# Side-chain replacements in a minibinder against the Der KH-like domain

The target was the KH-like domain of the GTPase Der from Rickettsia bellii.

Target sequence: KKITTSKLNEWLNFTTEAHPLPLQKGGKRVRVKYMTQTKTRPPTFKLFSNNPEKITDSYTRYLVNNMREAFDMPGVPIRFNYIKTK

Starting binder sequence: MTEEEIKKYAKELFEELKKENDGEKLIKILSDPFSRYKARFRFYEKNIGGLSPDEFNEFFKKASKFLKELLKEFQQ

Structure prediction before any mutation:
Amino acid sequence: KKITTSKLNEWLNFTTEAHPLPLQKGGKRVRVKYMTQTKTRPPTFKLFSNNPEKITDSYTRYLVNNMREAFDMPGVPIRFNYIKTK
Amino acid sequence: MTEEEIKKYAKELFEELKKENDGEKLIKILSDPFSRYKARFRFYEKNIGGLSPDEFNEFFKKASKFLKELLKEFQQ
Repeated sequence: KKITTSKLNEWLNFTTEAHPLPLQKGGKRVRVKYMTQTKTRPPTFKLFSNNPEKITDSYTRYLVNNMREAFDMPGVPIRFNYIKTK
Repeated sequence: MTEEEIKKYAKELFEELKKENDGEKLIKILSDPFSRYKARFRFYEKNIGGLSPDEFNEFFKKASKFLKELLKEFQQ
């Protein structure tokens, strides 16, 4: 299944705004800024974050489960690859 | 959370959407996966408190079938 970058990022913004990642020491919030799909079999995504090491496995499960619901992908193996940005 | 409570929340969402939309628009919203997801997430997040992220995910998954049943009945 291929999901357009526009739909992915609309979903990402919606889902992360509802459950924001924690504020870092120094006032900067951990964010997933945007994402792209890189493969379809299995669906594989790059997620660009300012601080990916602070994104918990629990939060990743939250994102994966909500992606499955938002795009009708029940039981589909999904791969997320986090990329650190400035 | 019990199955009966989950069913009740799904019915409350359905009734709220019926109040805000005519039947054609209601069917359109609930037939499109992303539109349905947004409506479900927005309503449940607002109206259900005290769940951990994992508990919410389980609720969200389980509630899907009851909403589908309500839509099917509405279209009969």

All structures, and every gain, loss or lack of change described here, were computed rather than measured.

## F56Q

Replacing Phe56 in binder helix 4 with glutamine lowered predicted affinity. The phenylalanine had made no stable target contact, and Gln56 only grazed target Tyr62, while binder Ser64 gained a hydrogen bond to target Glu69. These contacts did not explain the decline. The starting design remained the template, the best design so far.

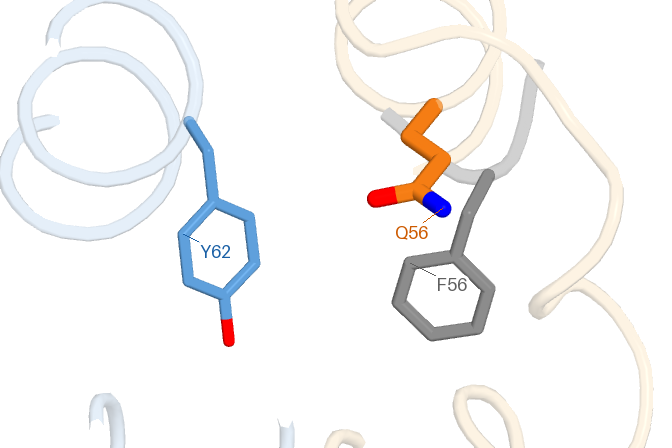
F56Q beside target Tyr62, with the old side chain in gray, the new one in orange and target residues in blue. Throughout, dashed lines are the polar contacts of just the one model drawn; only those that persist from model to model count as bonds in the text.

## E45Q and F60Y

With E45Q in helix 3 and F60Y in helix 4, predicted affinity fell. Binder Glu45 had brushed target Ala18, and binder Phe60 had rested against target Glu69. The variant could not be placed reliably on the target, and the two effects could not be separated.

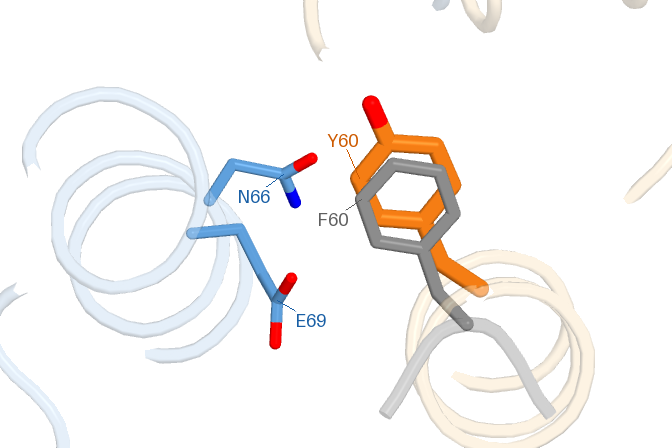
F60Y with target Asn66 and Glu69.

## Y37S

The helix 3 replacement Y37S left predicted affinity about level. Tyr37 had contacted target Trp11, Phe14, Asn66, Glu69 and Ala70, with hydrogen bonds to Thr15 and Asn66, whereas serine reached only Ala70. New contacts from binder Phe34 to target Lys7 and Phe14, and from binder Phe41 to target Asn66, may have compensated. The template kept Tyr37.

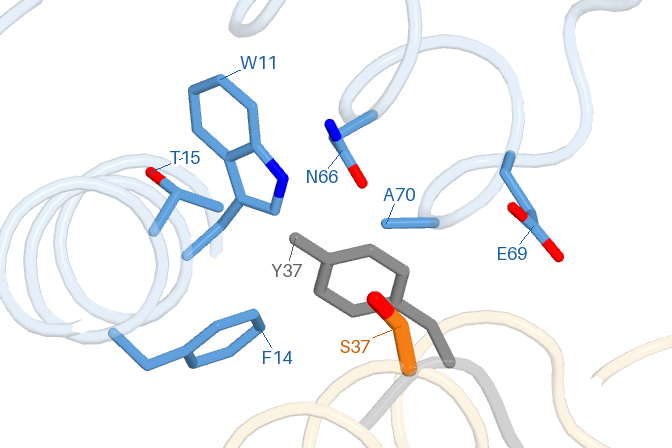
Y37S with target Trp11, Phe14, Thr15, Asn66, Glu69 and Ala70.

## F34R and N57Q

Combining F34R in helix 3 with N57Q in helix 4 sharply reduced predicted affinity. Binder Phe34 had lain against target Glu10 and Trp11, and binder Asn57 had hydrogen-bonded to target Asn66. No dependable binding mode emerged. A charge replacing the ring, or the longer amide, could have been responsible, and neither was kept.

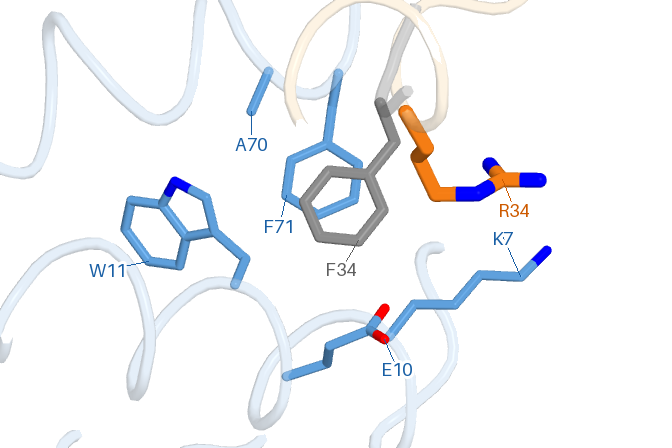
F34R with target Lys7, Glu10, Trp11, Ala70 and Phe71.

## N57S

When N57S was made in helix 4, predicted affinity rose substantially. Serine preserved the hydrogen bond to target Asn66 with a shorter side chain, perhaps letting the binder settle differently. Binder Pro33, Phe34 and Arg40 gained packing against target Phe71, Lys7 and Glu69, respectively, although binder Tyr37 lost its contacts with target Asn66 and Glu69. This variant became the template.

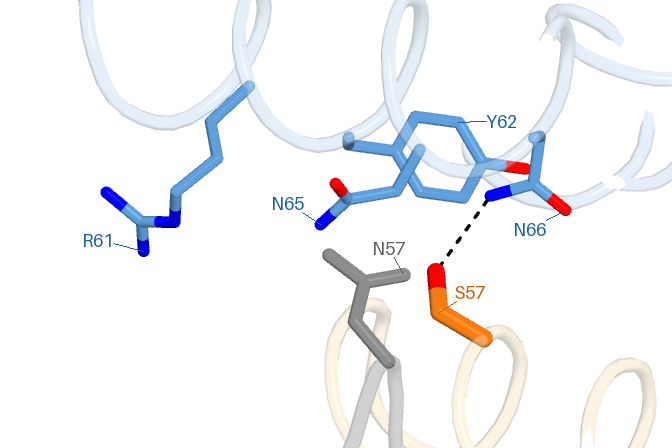
N57S with target Arg61, Tyr62, Asn65 and Asn66.

## Y37R and K68R

Y37R in helix 3, paired with K68R in helix 4, caused a large fall in predicted affinity. Binder Tyr37 had touched target Trp11, Phe14 and Ala70 and hydrogen-bonded to Thr15, while binder Lys68 had scarcely reached target Asp72. The variant's placement was uncertain, and it was dropped. Since serine had earlier been tolerated at position 37, a charge beside the target's aromatic rings was a likelier cause than loss of tyrosine, though K68R may have contributed.

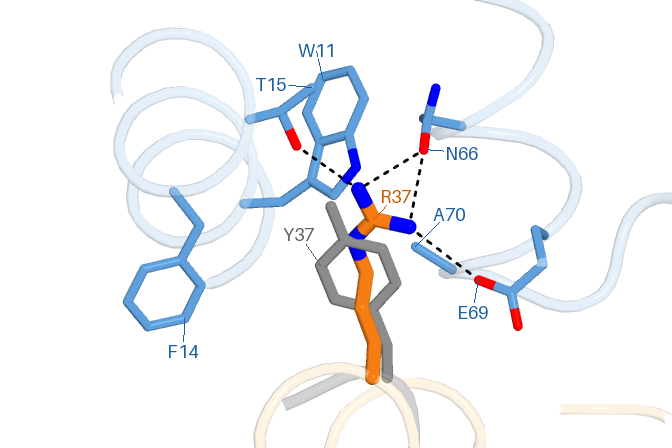
Y37R with target Trp11, Phe14, Thr15, Asn66, Glu69 and Ala70.

## F41H and F60M

The variant carrying F41H in helix 3 and F60M in helix 4 showed essentially unchanged predicted affinity. Like Phe41, His41 contacted target Phe14, but it traded contact with Ala18 for a hydrogen bond to Asn66. Binder position 60 remained marginal. Elsewhere, binder Tyr37 gained hydrogen bonds to target Trp11 and Asn66, while some packing against target His19, Glu69 and Phe71 disappeared. Gains and losses may have cancelled, and the template stood.

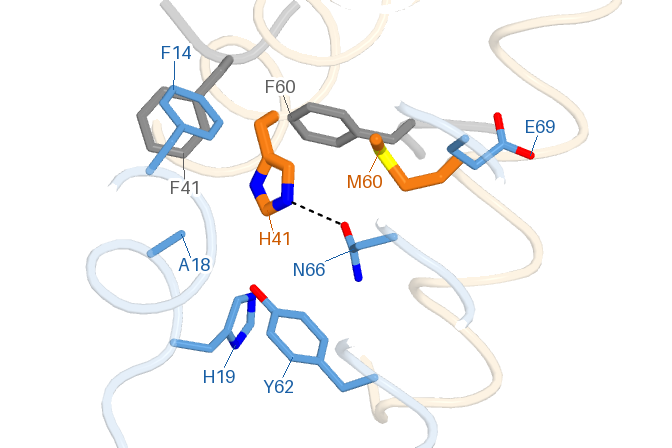
F41H and F60M with target Phe14, Ala18, His19, Tyr62, Asn66 and Glu69.

## F34D and D54F

After F34D in helix 3 and D54F in helix 4, predicted affinity fell steeply. Binder Phe34 had nestled among target Lys7, Glu10, Trp11 and Phe71, with a backbone hydrogen bond to Ala70. Binder Asp54 had no persistent partner in this template. The variant gave no credible complex and was discarded. Aspartate may have been repelled by target Glu10, but its effect was not isolated.

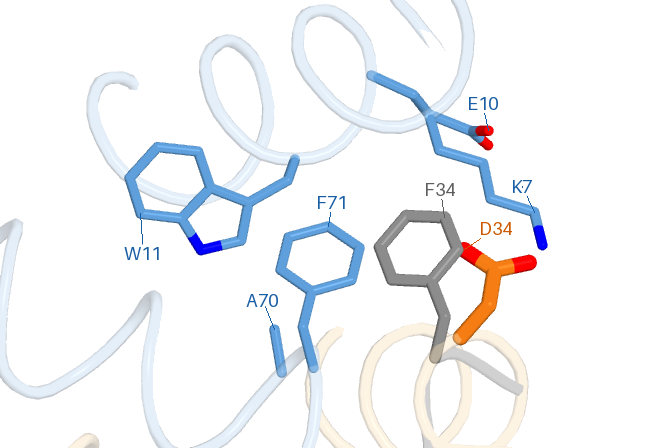
F34D, overlaid on the template's pose, with target Lys7, Glu10, Trp11, Ala70 and Phe71.

## P33S

P33S in helix 3 lowered predicted affinity greatly. Pro33 had sat against target Phe71 and Asp72, and the serine variant had no well-defined position on the target. Proline's nonpolar ring, its restraint on the backbone, or both probably mattered, and the template retained it.

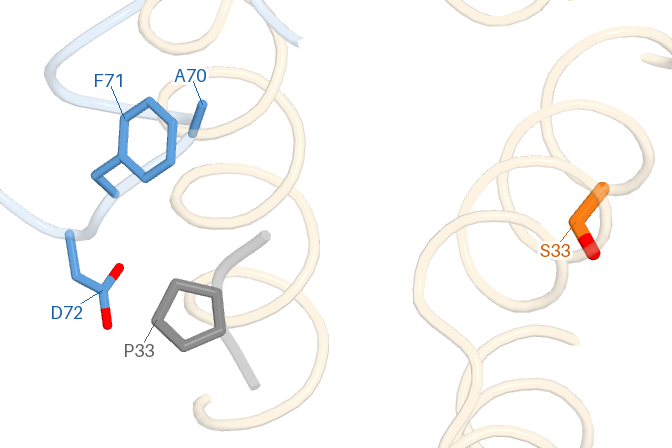
P33S, overlaid on the template's pose, with target Ala70, Phe71 and Asp72.

## F41P

With F41P in helix 3, predicted affinity dropped far below that of the template. Phe41 had covered target Phe14 and Ala18, and the variant could not be positioned with confidence. Histidine had been tolerated here alongside F60M, so the likely problem was helix disruption by proline, which lacks a backbone amide hydrogen.

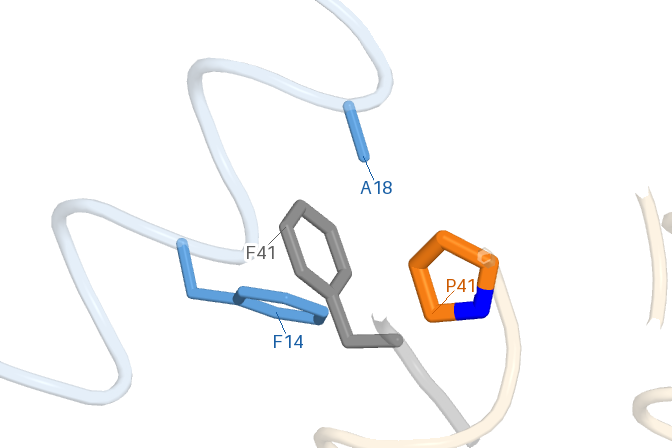
F41P with target Phe14 and Ala18.

## R36Y and R40K

Together, the helix 3 replacements R36Y and R40K produced a large decline in predicted affinity. Binder Arg36 had formed a salt bridge with target Asp72, whereas tyrosine found no lasting contact. Binder Lys40 preserved the salt bridge to target Glu69 but lacked arginine's packing against it. Either loss on this acidic patch could have mattered, and both arginines stayed.

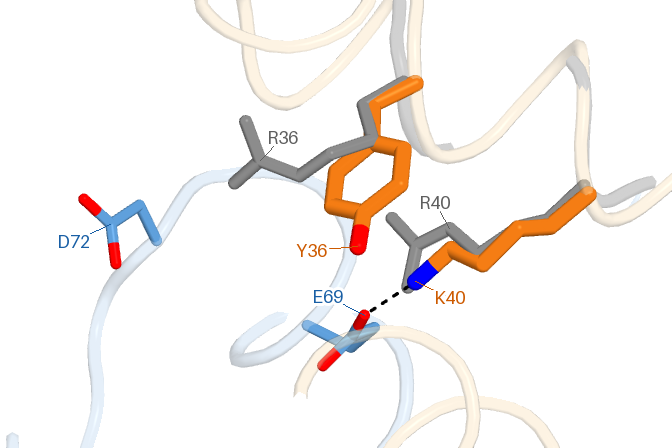
R36Y and R40K with target Glu69 and Asp72.

## R40L

R40L alone reduced predicted affinity and was not adopted. Arg40 had both leaned on target Glu69 and paired with its charge, while leucine made no consistent contact. Binder Tyr37 also lost its hydrogen bond to target Thr15. A shorter, nonpolar side chain apparently could not stand in for arginine.

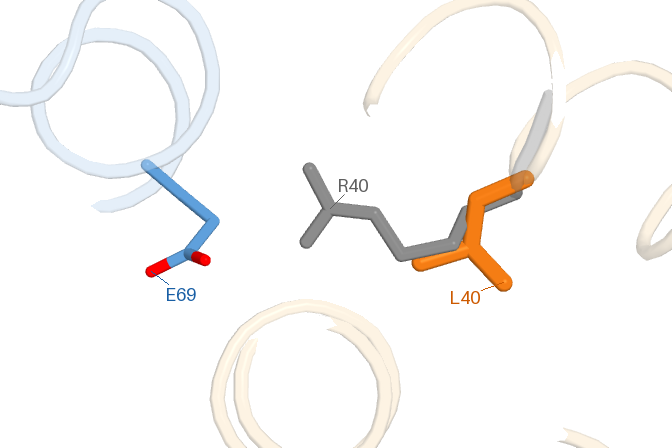
R40L with target Glu69.

## P53M

Replacing Pro53 in helix 4 with methionine raised predicted affinity. Proline had contacted target His19 and Tyr62, and methionine kept both while extending to Tyr59. Its long, flexible, nonpolar side chain plausibly fitted this aromatic cluster better, outweighing the lost contact between binder Tyr37 and target Phe14. P53M joined N57S in the template.

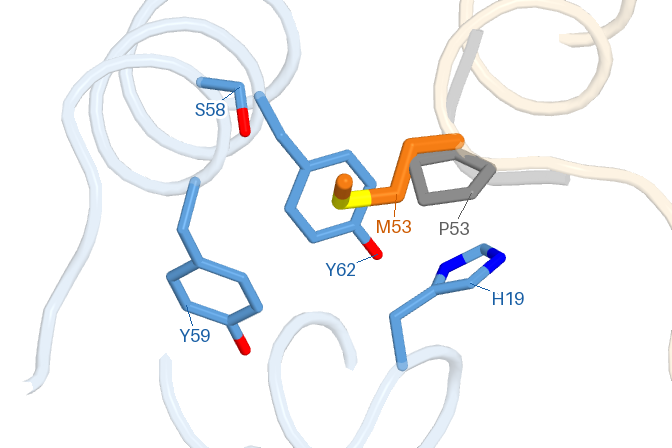
P53M with target His19, Ser58, Tyr59 and Tyr62.

## R40H

With R40H in helix 3, predicted affinity fell sharply. Histidine lost both the salt bridge and the packing with target Glu69, although binder Lys38 gained packing against target Glu10. Histidine is shorter than arginine and mostly uncharged, so this result, like R40L, suggested a need for reach and positive charge. Arg40 was retained.

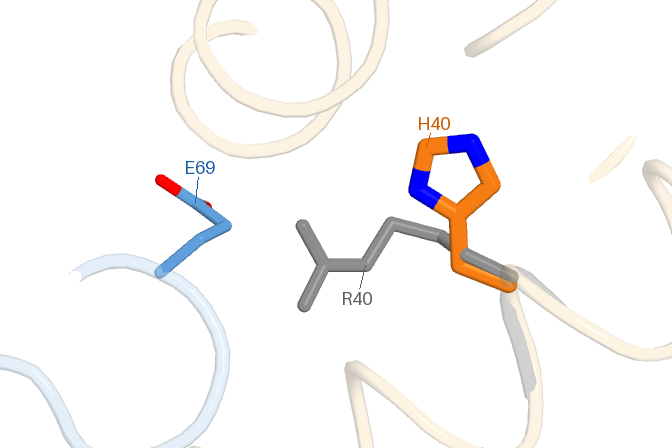
R40H with target Glu69.

## F56Y and F60M

The helix 4 pair F56Y and F60M increased predicted affinity. Unlike in the starting design, binder Phe56 now lay against target Ala18, His19, Tyr62 and Asn66, and tyrosine kept those partners. Binder Met60 skimmed target Glu69, as Phe60 had, and also Asn66. Binder Tyr37 and Phe41 gained contacts with target Glu69 and Glu17, respectively. The benefit may have been indirect and could not be assigned to either replacement. Both were carried forward.

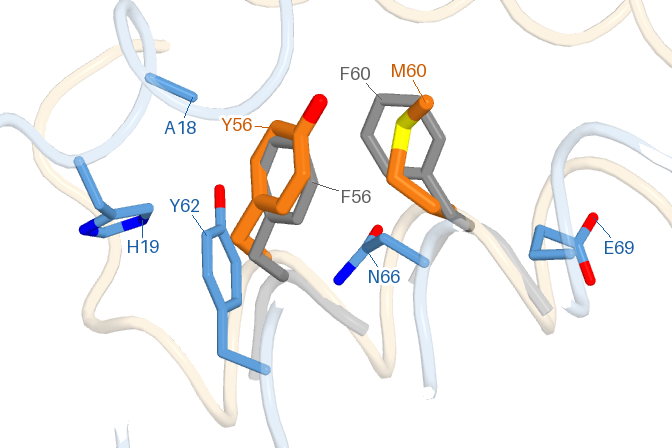
F56Y and F60M with target Ala18, His19, Tyr62, Asn66 and Glu69.

## L51F

L51F, in the loop between helices 3 and 4, made no appreciable difference to predicted affinity. Both residues hydrogen-bonded to target His19 through their backbone, which probably explained why the swap mattered little. The template kept leucine.

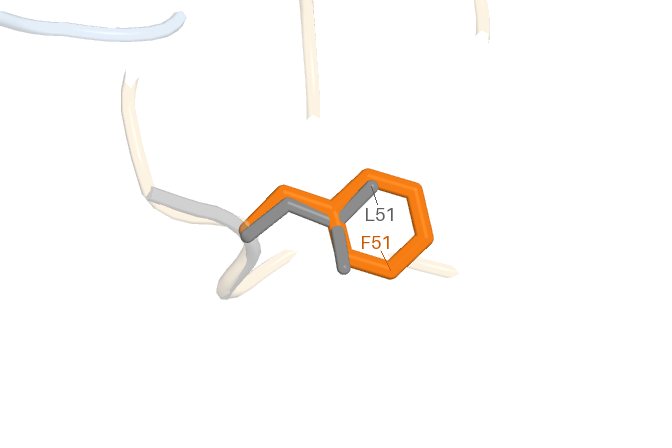
L51F, with no target residue near enough to be drawn.

## F34L and E45M

When F34L and E45M were combined in helix 3, predicted affinity rose. Binder Leu34 gave up contact with target Glu10 and Trp11 but kept Lys7, Phe71 and the backbone hydrogen bond to Ala70. Binder Glu45 had held its negative charge near target Glu17, whereas methionine settled against that residue. Relief of repulsion was a plausible cause, although neither replacement was tested alone. Both were kept.

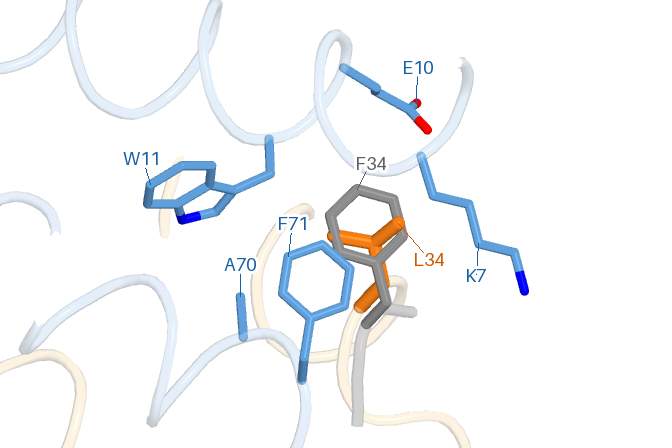
F34L with target Lys7, Glu10, Trp11, Ala70 and Phe71.

## The design and the target's preferences

The best design carried F34L, E45M, P53M, F56Y, N57S and F60M. Its predicted affinity was far above that of the starting design, and its interface was modelled with confidence.

Final binder sequence: MTEEEIKKYAKELFEELKKENDGEKLIKILSDPLSRYKARFRFYMKNIGGLSMDEYSEFMKKASKFLKELLKEFQQ

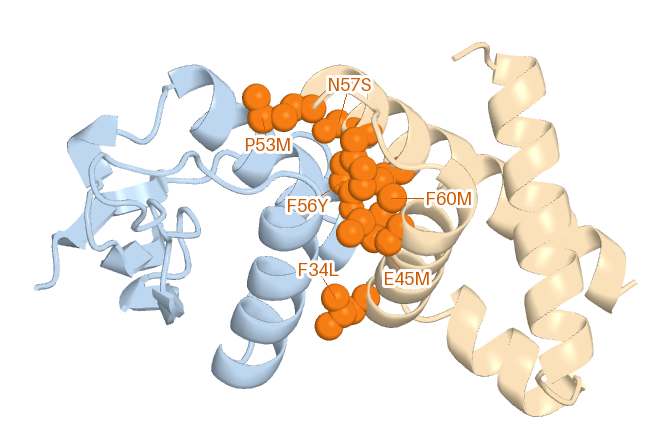
The final complex, with the target in pale blue, the binder in pale orange and side chains that differ from the start as orange spheres.

Along binder helix 3, the predictions favored proline at 33 and a hydrophobic residue at 34, both against target Phe71. Binder Tyr37 and Phe41 covered the surface around target Phe14, though some polar replacements were tolerated. Charge matching was also favored: binder Arg40 with target Glu69 and, less certainly, binder Arg36 with target Asp72 and an uncharged residue at 45 beside target Glu17. Binder Lys38 paired with target Glu10 but was never varied.

Along helix 4, the predictions favored a small hydrogen-bonding serine at 57 facing target Asn66, methionine at 53 among target His19, Tyr59 and Tyr62, and an aromatic ring at 56.

They argued against serine at 33, proline at 41 and shorter, uncharged residues at 40. Charged residues at 34 or 37 also appeared unfavorable, although that evidence came only from paired replacements.